# Mutating a minibinder against a Mycolicibacterium PRC-barrel protein

The target was a PRC-barrel domain-containing protein from Mycolicibacterium. Its binding site combined a strand offering backbone hydrogen bonds, a small hydrophobic patch and a loop bearing a phenylalanine.

Target sequence: MTEPSELAAAQAPAVALESVRVAGLLDGKRYAVLGVGMRSLDGSGEVPVVTIYNYTDDLAVEVLVDVEAREVLAVSAATAIPALAAAEQDRALDIVRRDGRLTESGVEVDTGTGNIVEEVNFGDPRHGHRLVDLRFGPRQHRVPTAFAVVDLSAEELVRVGLLPLES

Starting binder, 71 residues: SIIRETLKIFSKSEDEEKREFAKEMIEFMEKYGITPGIVDAYIKMGGKIKIDPITTEEMKKLYEKYKELTQ

Predicted complex (target, then binder):
Amino acid sequence: MTEPSELAAAQAPAVALESVRVAGLLDGKRYAVLGVGMRSLDGSGEVPVVTIYNYTDDLAVEVLVDVEAREVLAVSAATAIPALAAAEQDRALDIVRRDGRLTESGVEVDTGTGNIVEEVNFGDPRHGHRLVDLRFGPRQHRVPTAFAVVDLSAEELVRVGLLPLES
Amino acid sequence: SIIRETLKIFSKSEDEEKREFAKEMIEFMEKYGITPGIVDAYIKMGGKIKIDPITTEEMKKLYEKYKELTQ
């Protein structure tokens, strides 16, 4: 049996994406639904909040949804950086895998885990982009450790390298 | 990004008003963690999108100045 709040959370992305207000920010753009949370409203209980990232424009959008009414209650641009979603980590790993340099160096790319990072230099062309810092290995003896930085906005591998082994 | 290119051009402009706007906009963006993508969305939506958690008179003033300078 699906709980009513679980059903509402499952339906919220479709409601958000059907909205004209949200469509105005996403039409023709590369984007992903990063997740659905719940937000408390004063006197109204909890409502789903859908987080969507627009990689074309580098915009995180939060959409509050009334699933029963099939209405969008609010749309905002978020200044808080959304956490890395599982699908985004998979995309970042695919970019590293397609590049090939870490695999050629003996790194087990499947071990990679990532976090979102920021370019803080306002003048850098990657400022505001959705960047992932991936770390790899070791899981087994003699497998090197490594890092990669992936720009999901540009779909580019920015940097790769091996990390020193500790003595 | 429209605002990123605009600020680059304005920063080097012979028009003092444009140079000052670019300085003010960059300082505002740095202070509140506002990215070029957020500013572009605000402009595209005619100032009708909320920037969470920031809602300030300064953003509205900067937007009106932007419109004046870019007509």
């Amino acid at each position: 049996m699906t709980e009513p709040s679980e059903l509402a959370a499952a339906q919220a992305p479709a409601v958000a994406l059907e909205s004209v207000r949200v469509a105005g920010l996403l039409d023709g753009k590369r984007y992903a639904v990063l997740g659905v949370g719940m937000r408390s409203l004063d006197g109204s209980g909890e409502v789903p909040v859908v987080t969507i990232y627009n990689y074309t424009d580098d915009l995180a959008v939060e959409v509050l949804v009334d699933v029963e009414a099939r209405e969008v209650l609010a749309v905002s641009a978020a200044t808080a950086i959304p956490a890395l979603a599982a699908a985004e980590q998979d995309r970042a790993l695919d970019i590293v895998r397609r590049d090939g340099r870490l695999t050629e160096s003996g790194v087990e790319v499947d071990t990679g885990t990532g976090n979102i990072v920021e370019e803080v230099n306002f003048g850098d062309p990657r400022h505001g982009h959705r960047l992932v810092d991936l770390r790899f290995g070791p899981r087994q003896h003699r497998v090197p450790t490594a890092f990669a930085v992936v720009d999901l906005s540009a779909e580019e591998l920015v940097r790769v390298g091996l990390l020193p082994l500790e003595s | 990004s429209i605002i990123r290119e605009t600020l680059k051009i304005f920063s080097k402009s012979e028009d003092e008003e444009k140079r000052e706007f670019a300085k003010e906009m960059i300082e505002f963006m740095e202070k509140y963690g506002i990215t070029p993508g957020i500013v572009d969305a605000y402009i595209k939506m005619g100032g009708k999108i909320k920037i969470d958690p920031i809602t300030t008179e300064e953003m509205k003033k900067l937007y009106e100045k932007y419109k004046e300078l870019t007509q």

The strand included target S76 and A77, the patch L25 and L59, and the loop F122 through G128. All structures here were computed, and every verdict on binding came from a prediction about the interface, not a measurement. Each trial mutated the current lead, initially the starting binder, and only improvements were carried forward.

## 1. A41→V + K44→R

Predicted binding was much weaker. In binder helix 3, valine kept alanine's contact with target L59 and also reached D57. Arginine exchanged lysine's hydrogen bond to the target G24 backbone for a salt bridge with D57, remaining near the positive K29. Binder I49 also lost target S76. The new contacts apparently did not repay these losses.

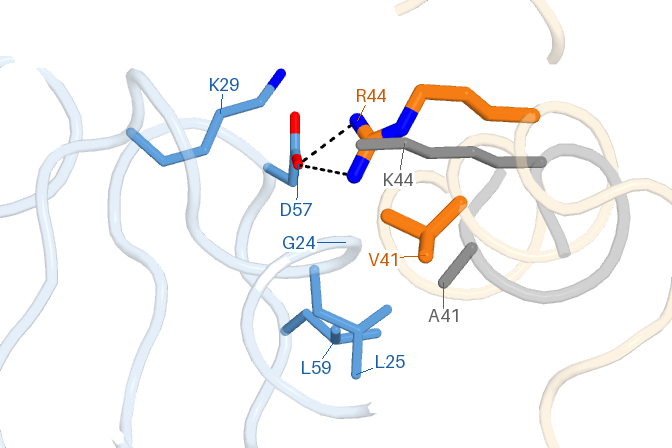
A41→V + K44→R near target G24, K29, D57 and L59, with old side chains gray, new ones orange and target residues blue. Here and below, any dashes link polar atoms that lie close in one sampled model; the discussion ignores those that don't recur across predictions.

## 2. I34→H + I38→N

The modelled interface deteriorated sharply, leaving no reliable pose. Binder I38, in helix 3, had rested against target A77 and T79, while loop residue I34 only grazed T79. Polar replacements may have removed useful hydrophobic packing.

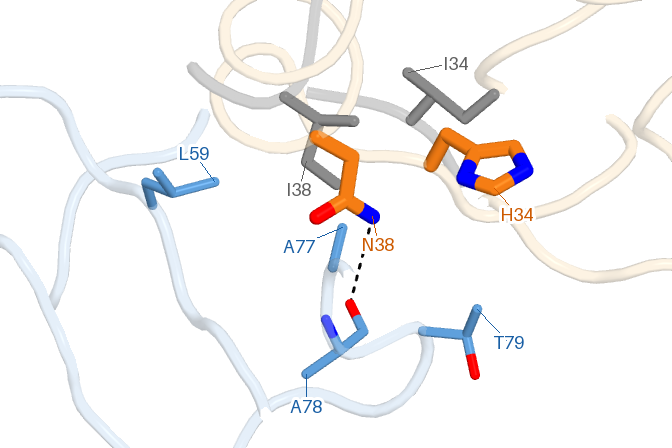
I34→H + I38→N beside target L59, A77 and T79.

## 3. R4→K + T35→S

Predicted binding was greatly reduced, and the binder could not be placed with confidence. In binder helix 1, R4 had hydrogen-bonded to the target H127 backbone, and binder loop residue T35 had touched target G128. Both mutations were conservative, although serine lacks a methyl group that threonine can use for packing.

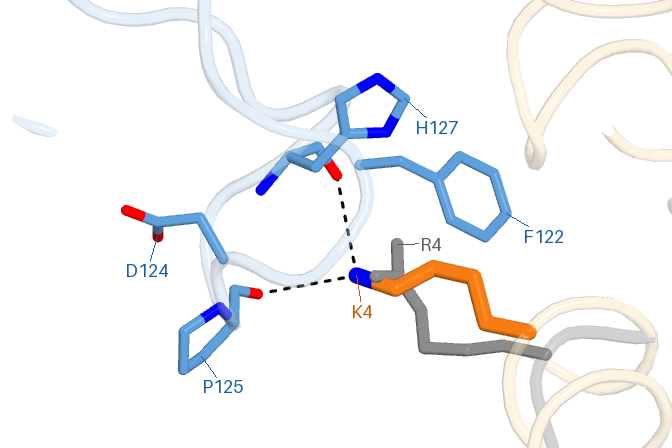
R4→K beside target F122, D124, P125 and H127.

## 4. R4→K + I49→L

Predicted binding improved, and this design became the current lead. Lysine bonded to the backbone of target D124 instead of H127. In the binder loop after helix 3, leucine met target A77, whereas isoleucine had met L25 and S76. Since R4→K also appeared in trial 3, suspicion for that loss shifted toward T35→S.

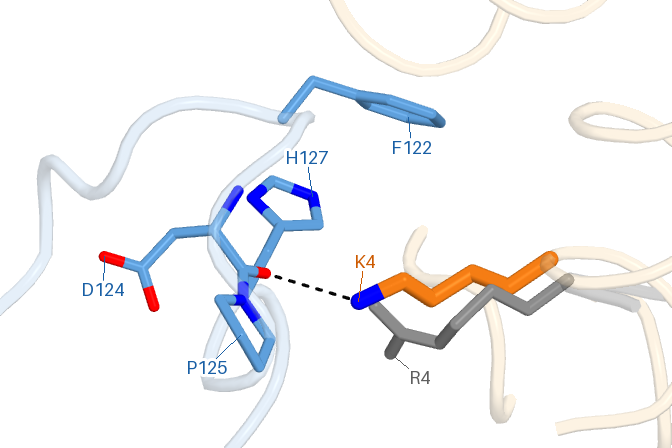
R4→K at the target loop containing D124 and H127.

## 5. A41→V + K50→E

This pair was expected to hurt badly, and no dependable pose emerged. Binder A41 had touched target L59, while binder loop residue K50 had lain against target S76 and shared a backbone hydrogen bond with A77. Those contacts did not reveal whether added bulk or reversed charge was responsible.

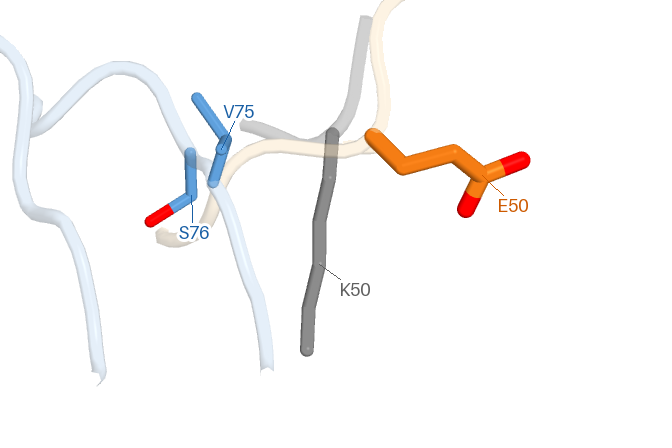
K50→E near target V75 and S76, overlaid on the earlier design's pose.

## 6. I26→E + K44→R

Predicted binding fell steeply. Glutamate in binder helix 2 still touched target F122, though a carboxylate generally suits an aromatic face less well than isoleucine does. Arginine again formed a salt bridge with target D57 while staying near K29, and binder L49 and I54 gained packing on target L25 and T79, respectively. K44→R had now featured in two large losses, suggesting a cost that its salt bridge concealed.

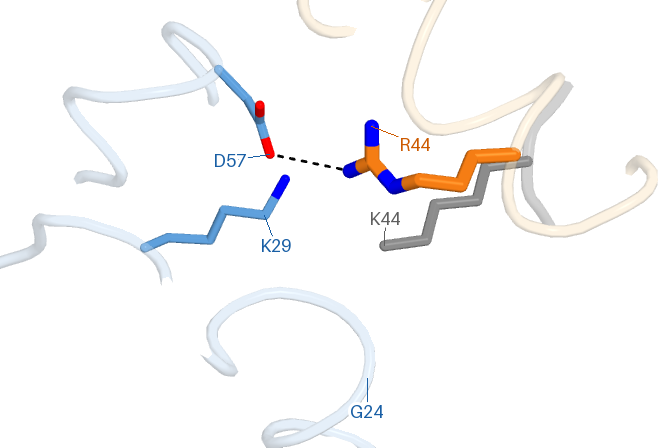
K44→R among target G24, K29 and D57.

## 7. I26→E + E30→K + K50→E

Predicted binding was essentially unchanged, so the current lead stayed. Binder positions 26 and 30 still met target F122. Binder E50 retained both the target S76 contact and the bond to A77, consistent with a main-chain interaction that can survive charge reversal. Neither I26→E nor K50→E was therefore ruinous in every setting.

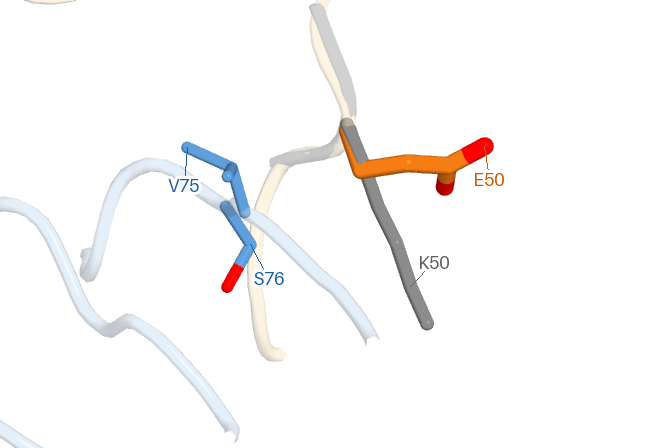
K50→E alongside target V75 and S76.

## 8. E30→K + A41→V + K50→E

Predicted binding was stronger, and all three mutations entered the current lead. Binder K30 stayed against target F122, V41 added target D57 to its L59 contact, and E50 kept its strand contacts. Binder I38 lost target T79, while binder D52 lost both its backbone bond to target A77 and an unfavorable proximity to E62.

Only E30→K separated this design from trial 5, so it made the difference in this background. Lysine may have better suited a target loop containing the acidic D124, although no salt bridge appeared.

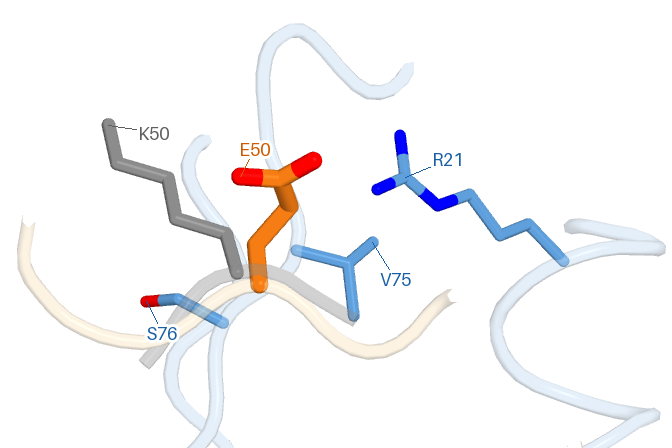
K50→E with target R21, V75 and S76.

## 9. Y32→I + M45→W + L49→V

The modelled interface deteriorated severely, with no credible placement. Binder M45 in helix 3 had covered target L25, binder L49 had met A77, and binder Y32 had only brushed T79. Tryptophan may have crowded the patch, or the shorter valine may have left a gap.

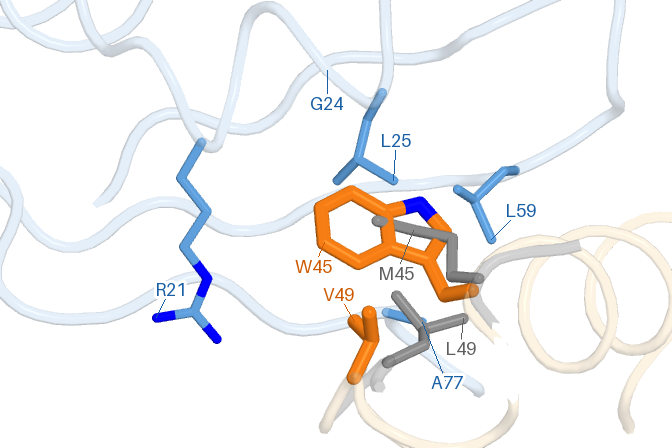
M45→W + L49→V near target L25, L59 and A77, superimposed on the earlier design's pose.

## 10. M45→Q + I54→K

The modelled interface improved, and both mutations were kept. Glutamine lay against target L25 as methionine had, offering similar reach with a polar tip. Position 54, in binder helix 4, made no persistent contact before or after. A lysine there may have complemented the target's overall negative charge, but the contacts did not explain the gain.

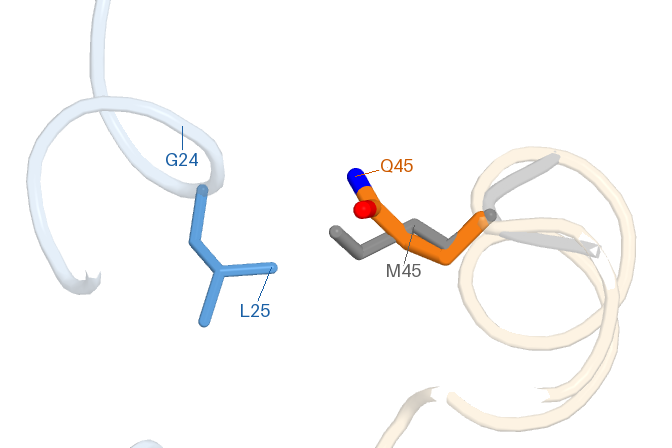
M45→Q next to target G24 and L25.

## 11. K4→F + I38→L + V41→M

Predicted binding was far weaker. Phenylalanine reached target F122 but gave up the hydrogen bonds that binder K4 by now made to the D124 and P125 backbones. Leucine added target A77 to position 38's contact with L59, and methionine added target L25 to D57 and L59. Extra packing seemingly could not replace the hydrogen bonds, or itself disturbed the fit.

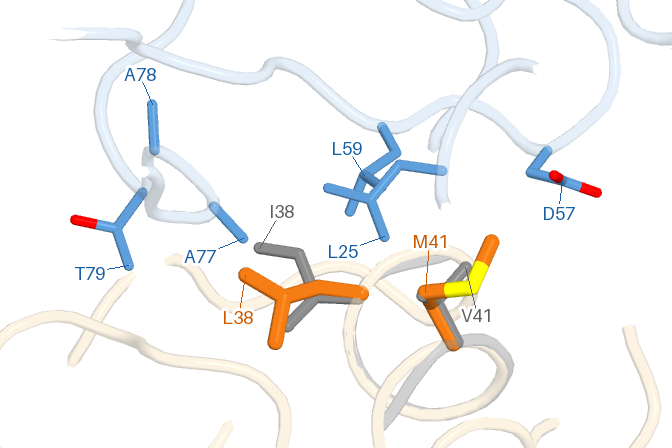
I38→L + V41→M facing target L25, D57, L59 and A77.

## 12. V41→A + K44→I

A large drop in predicted binding followed. Alanine kept target L59 but lost D57. Isoleucine removed the like-charge pairing with target K29 yet made no lasting contact, and binder K4 lost its bond to target D124. Any relief from repulsion was apparently outweighed.

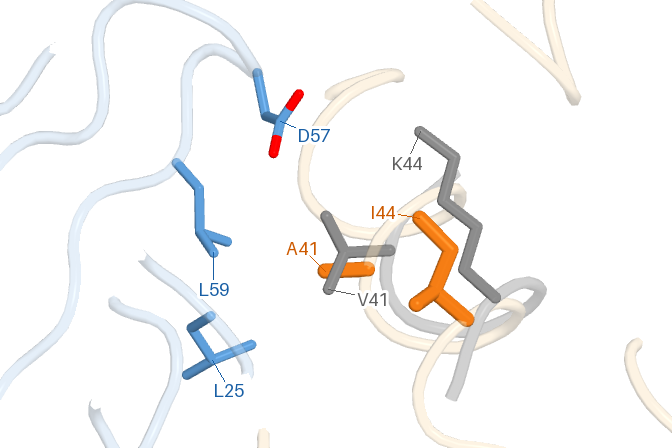
V41→A + K44→I near target L25, D57 and L59.

## 13. P36→E + I38→F

These mutations were expected to hurt greatly, and the pose became uncertain. Binder P36, at the start of helix 3, had rested on target H127, and I38 on target L59. Losing proline's rigidity or inserting a bulky ring could have unseated the helix.

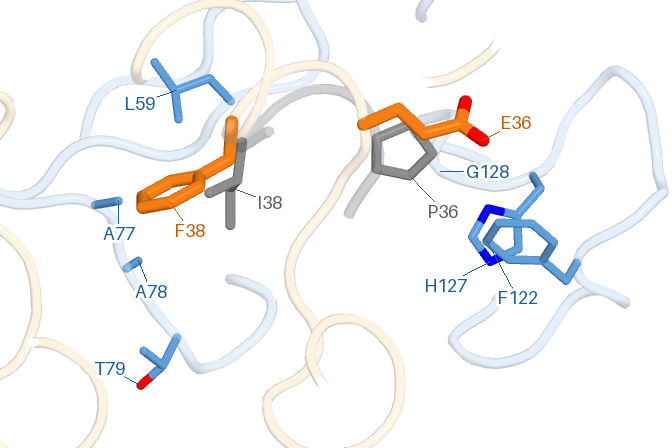
P36→E + I38→F with target L59, A77, F122 and H127.

## 14. Y32→N + L49→I

Predicted binding was sharply reduced, with no trustworthy pose. Binder L49 had by now spanned target L25 and A77, a fit that isoleucine's different branching might have spoiled. Binder Y32 in helix 2 scarcely reached target T79, but both trials replacing it lost the pose, perhaps because it supported the fold. Both also changed L49, leaving the cause unresolved.

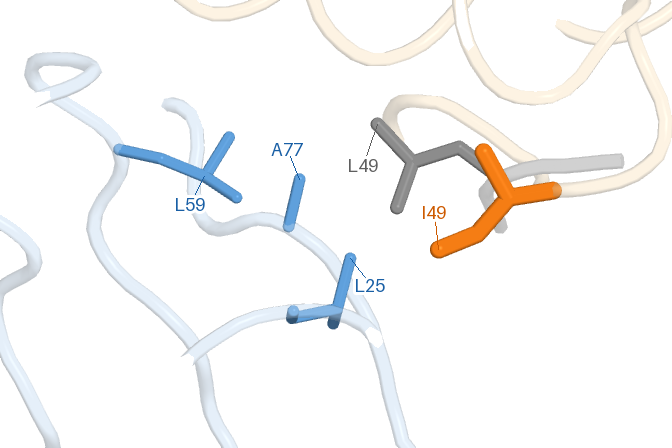
L49→I near target L25, L59 and A77, laid onto the earlier design's pose.

## 15. I26→M + I38→L

Predicted binding weakened. Methionine retained target F122, and leucine extended from target L59 to A77 and T79. Binder I34 and D52 also gained target T79, and binder T35 bonded to the target D58 backbone, but binder K30 lost F122. Enclosing that ring may have mattered more than adding contacts elsewhere.

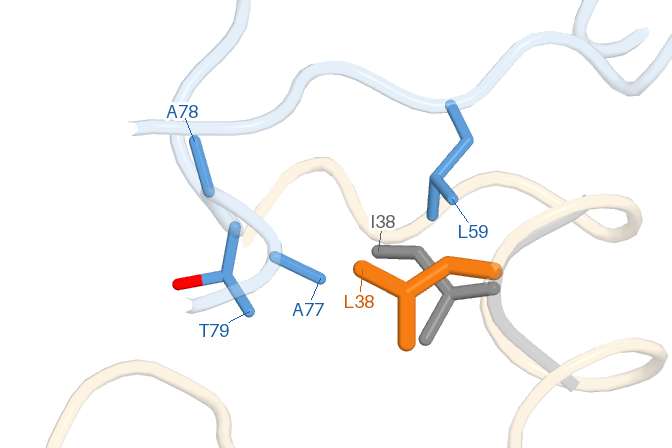
I38→L against target L59, A77 and T79.

## 16. L7→V + I26→W + M29→L

The modelled interface deteriorated. All three new side chains met target F122, which binder I26 and M29 had already contacted and L7 in helix 1 had only skimmed. Binder I34 and D52 gained contacts with target T79, while I38 lost target L59. Reshaping the pocket around the ring may have shifted helix 3.

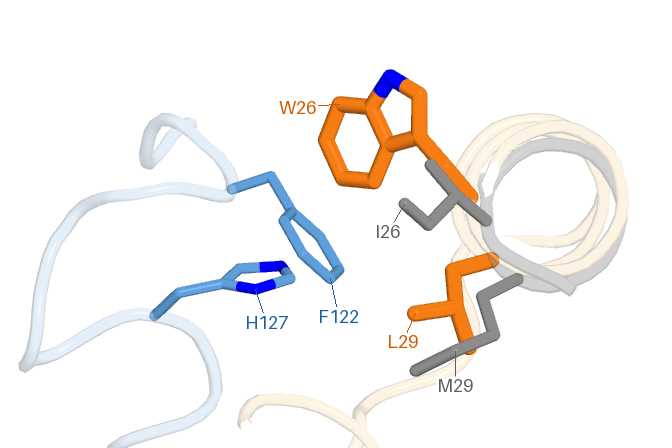
I26→W + M29→L beside target F122 and H127.

## 17. K30→E + P36→S

Predicted binding was reduced. Binder K30 had packed against target F122 and P36 against target H127, but their replacements hardly reached these partners. A looser hold on the loop was a plausible cause, consistent with the preference for K30 in trial 8.

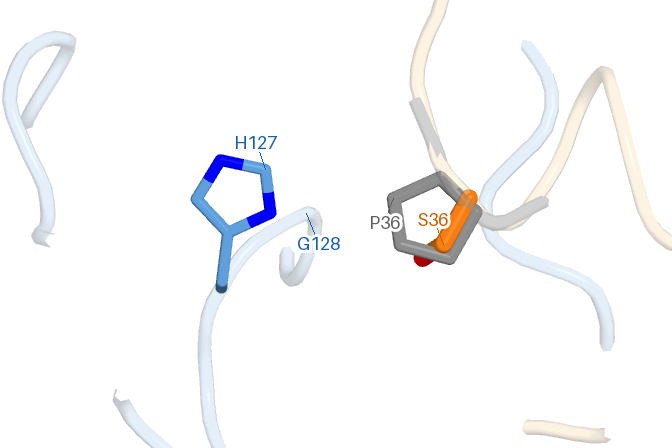
P36→S near target H127 and G128.

## 18. K31→R + P36→D + G37→D

Predicted binding was much weaker, and no convincing pose remained. Binder K31 in helix 2 had made no stable contact, P36 had touched target H127, and G37 had lain just within reach of target D57, D58 and L59. Two new aspartates near that acidic stretch probably brought repulsion and crowding.

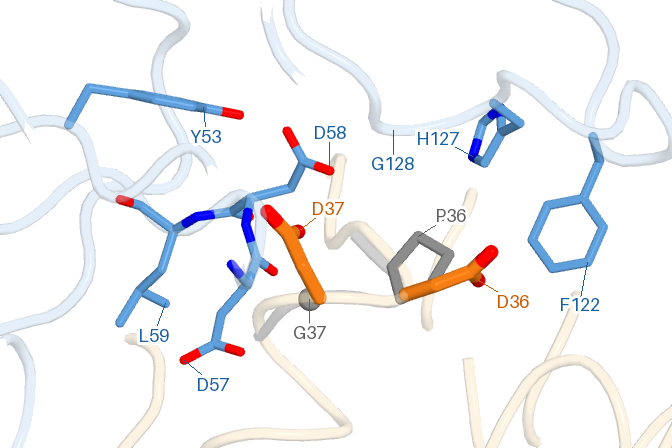
P36→D + G37→D near target D57, D58, L59 and H127, overlaid on the earlier design's pose.

## The resulting design

The best design came from trial 10, with far stronger predicted binding than the start and a confidently modelled interface. It carried R4→K + E30→K + A41→V + M45→Q + I49→L + K50→E + I54→K.

Final sequence: SIIKETLKIFSKSEDEEKREFAKEMIEFMKKYGITPGIVDVYIKQGGKLEIDPKTTEEMKKLYEKYKELTQ

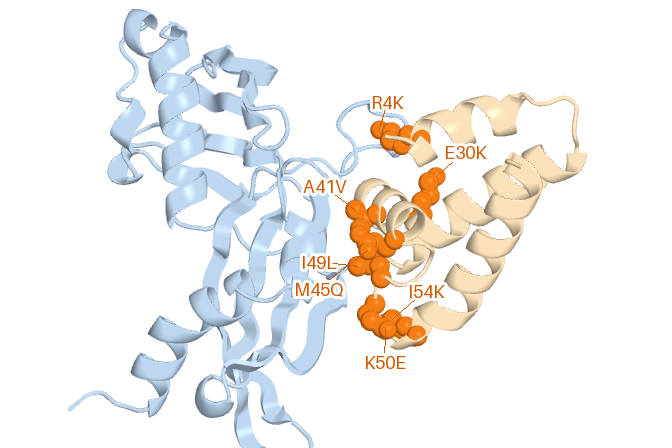
The final complex, with the target pale blue, the binder pale orange and side chains differing from the start as orange spheres.

## What the predictions favored

At the target loop, the predictions favored surrounding F122 with the aliphatic parts of binder I26, M29 and K30. A hydrogen-bond donor at binder position 4 engaged the loop's backbone, and proline at 36 met target H127.

Across the hydrophobic patch, they favored moderately sized nonpolar side chains at binder I38, V41 and L49, with a slender glutamine at 45 and lysine retained at 44. Binder position 50 held target A77 through its backbone with either charge.

Combinations to avoid included acids at binder 36 and 37, bulky aromatics at 38 or 45, asparagine at 38, and arginine or isoleucine at 44. Because mutations came in groups, most single-residue preferences remained inferences, and additional contacts alone did not ensure stronger predicted binding.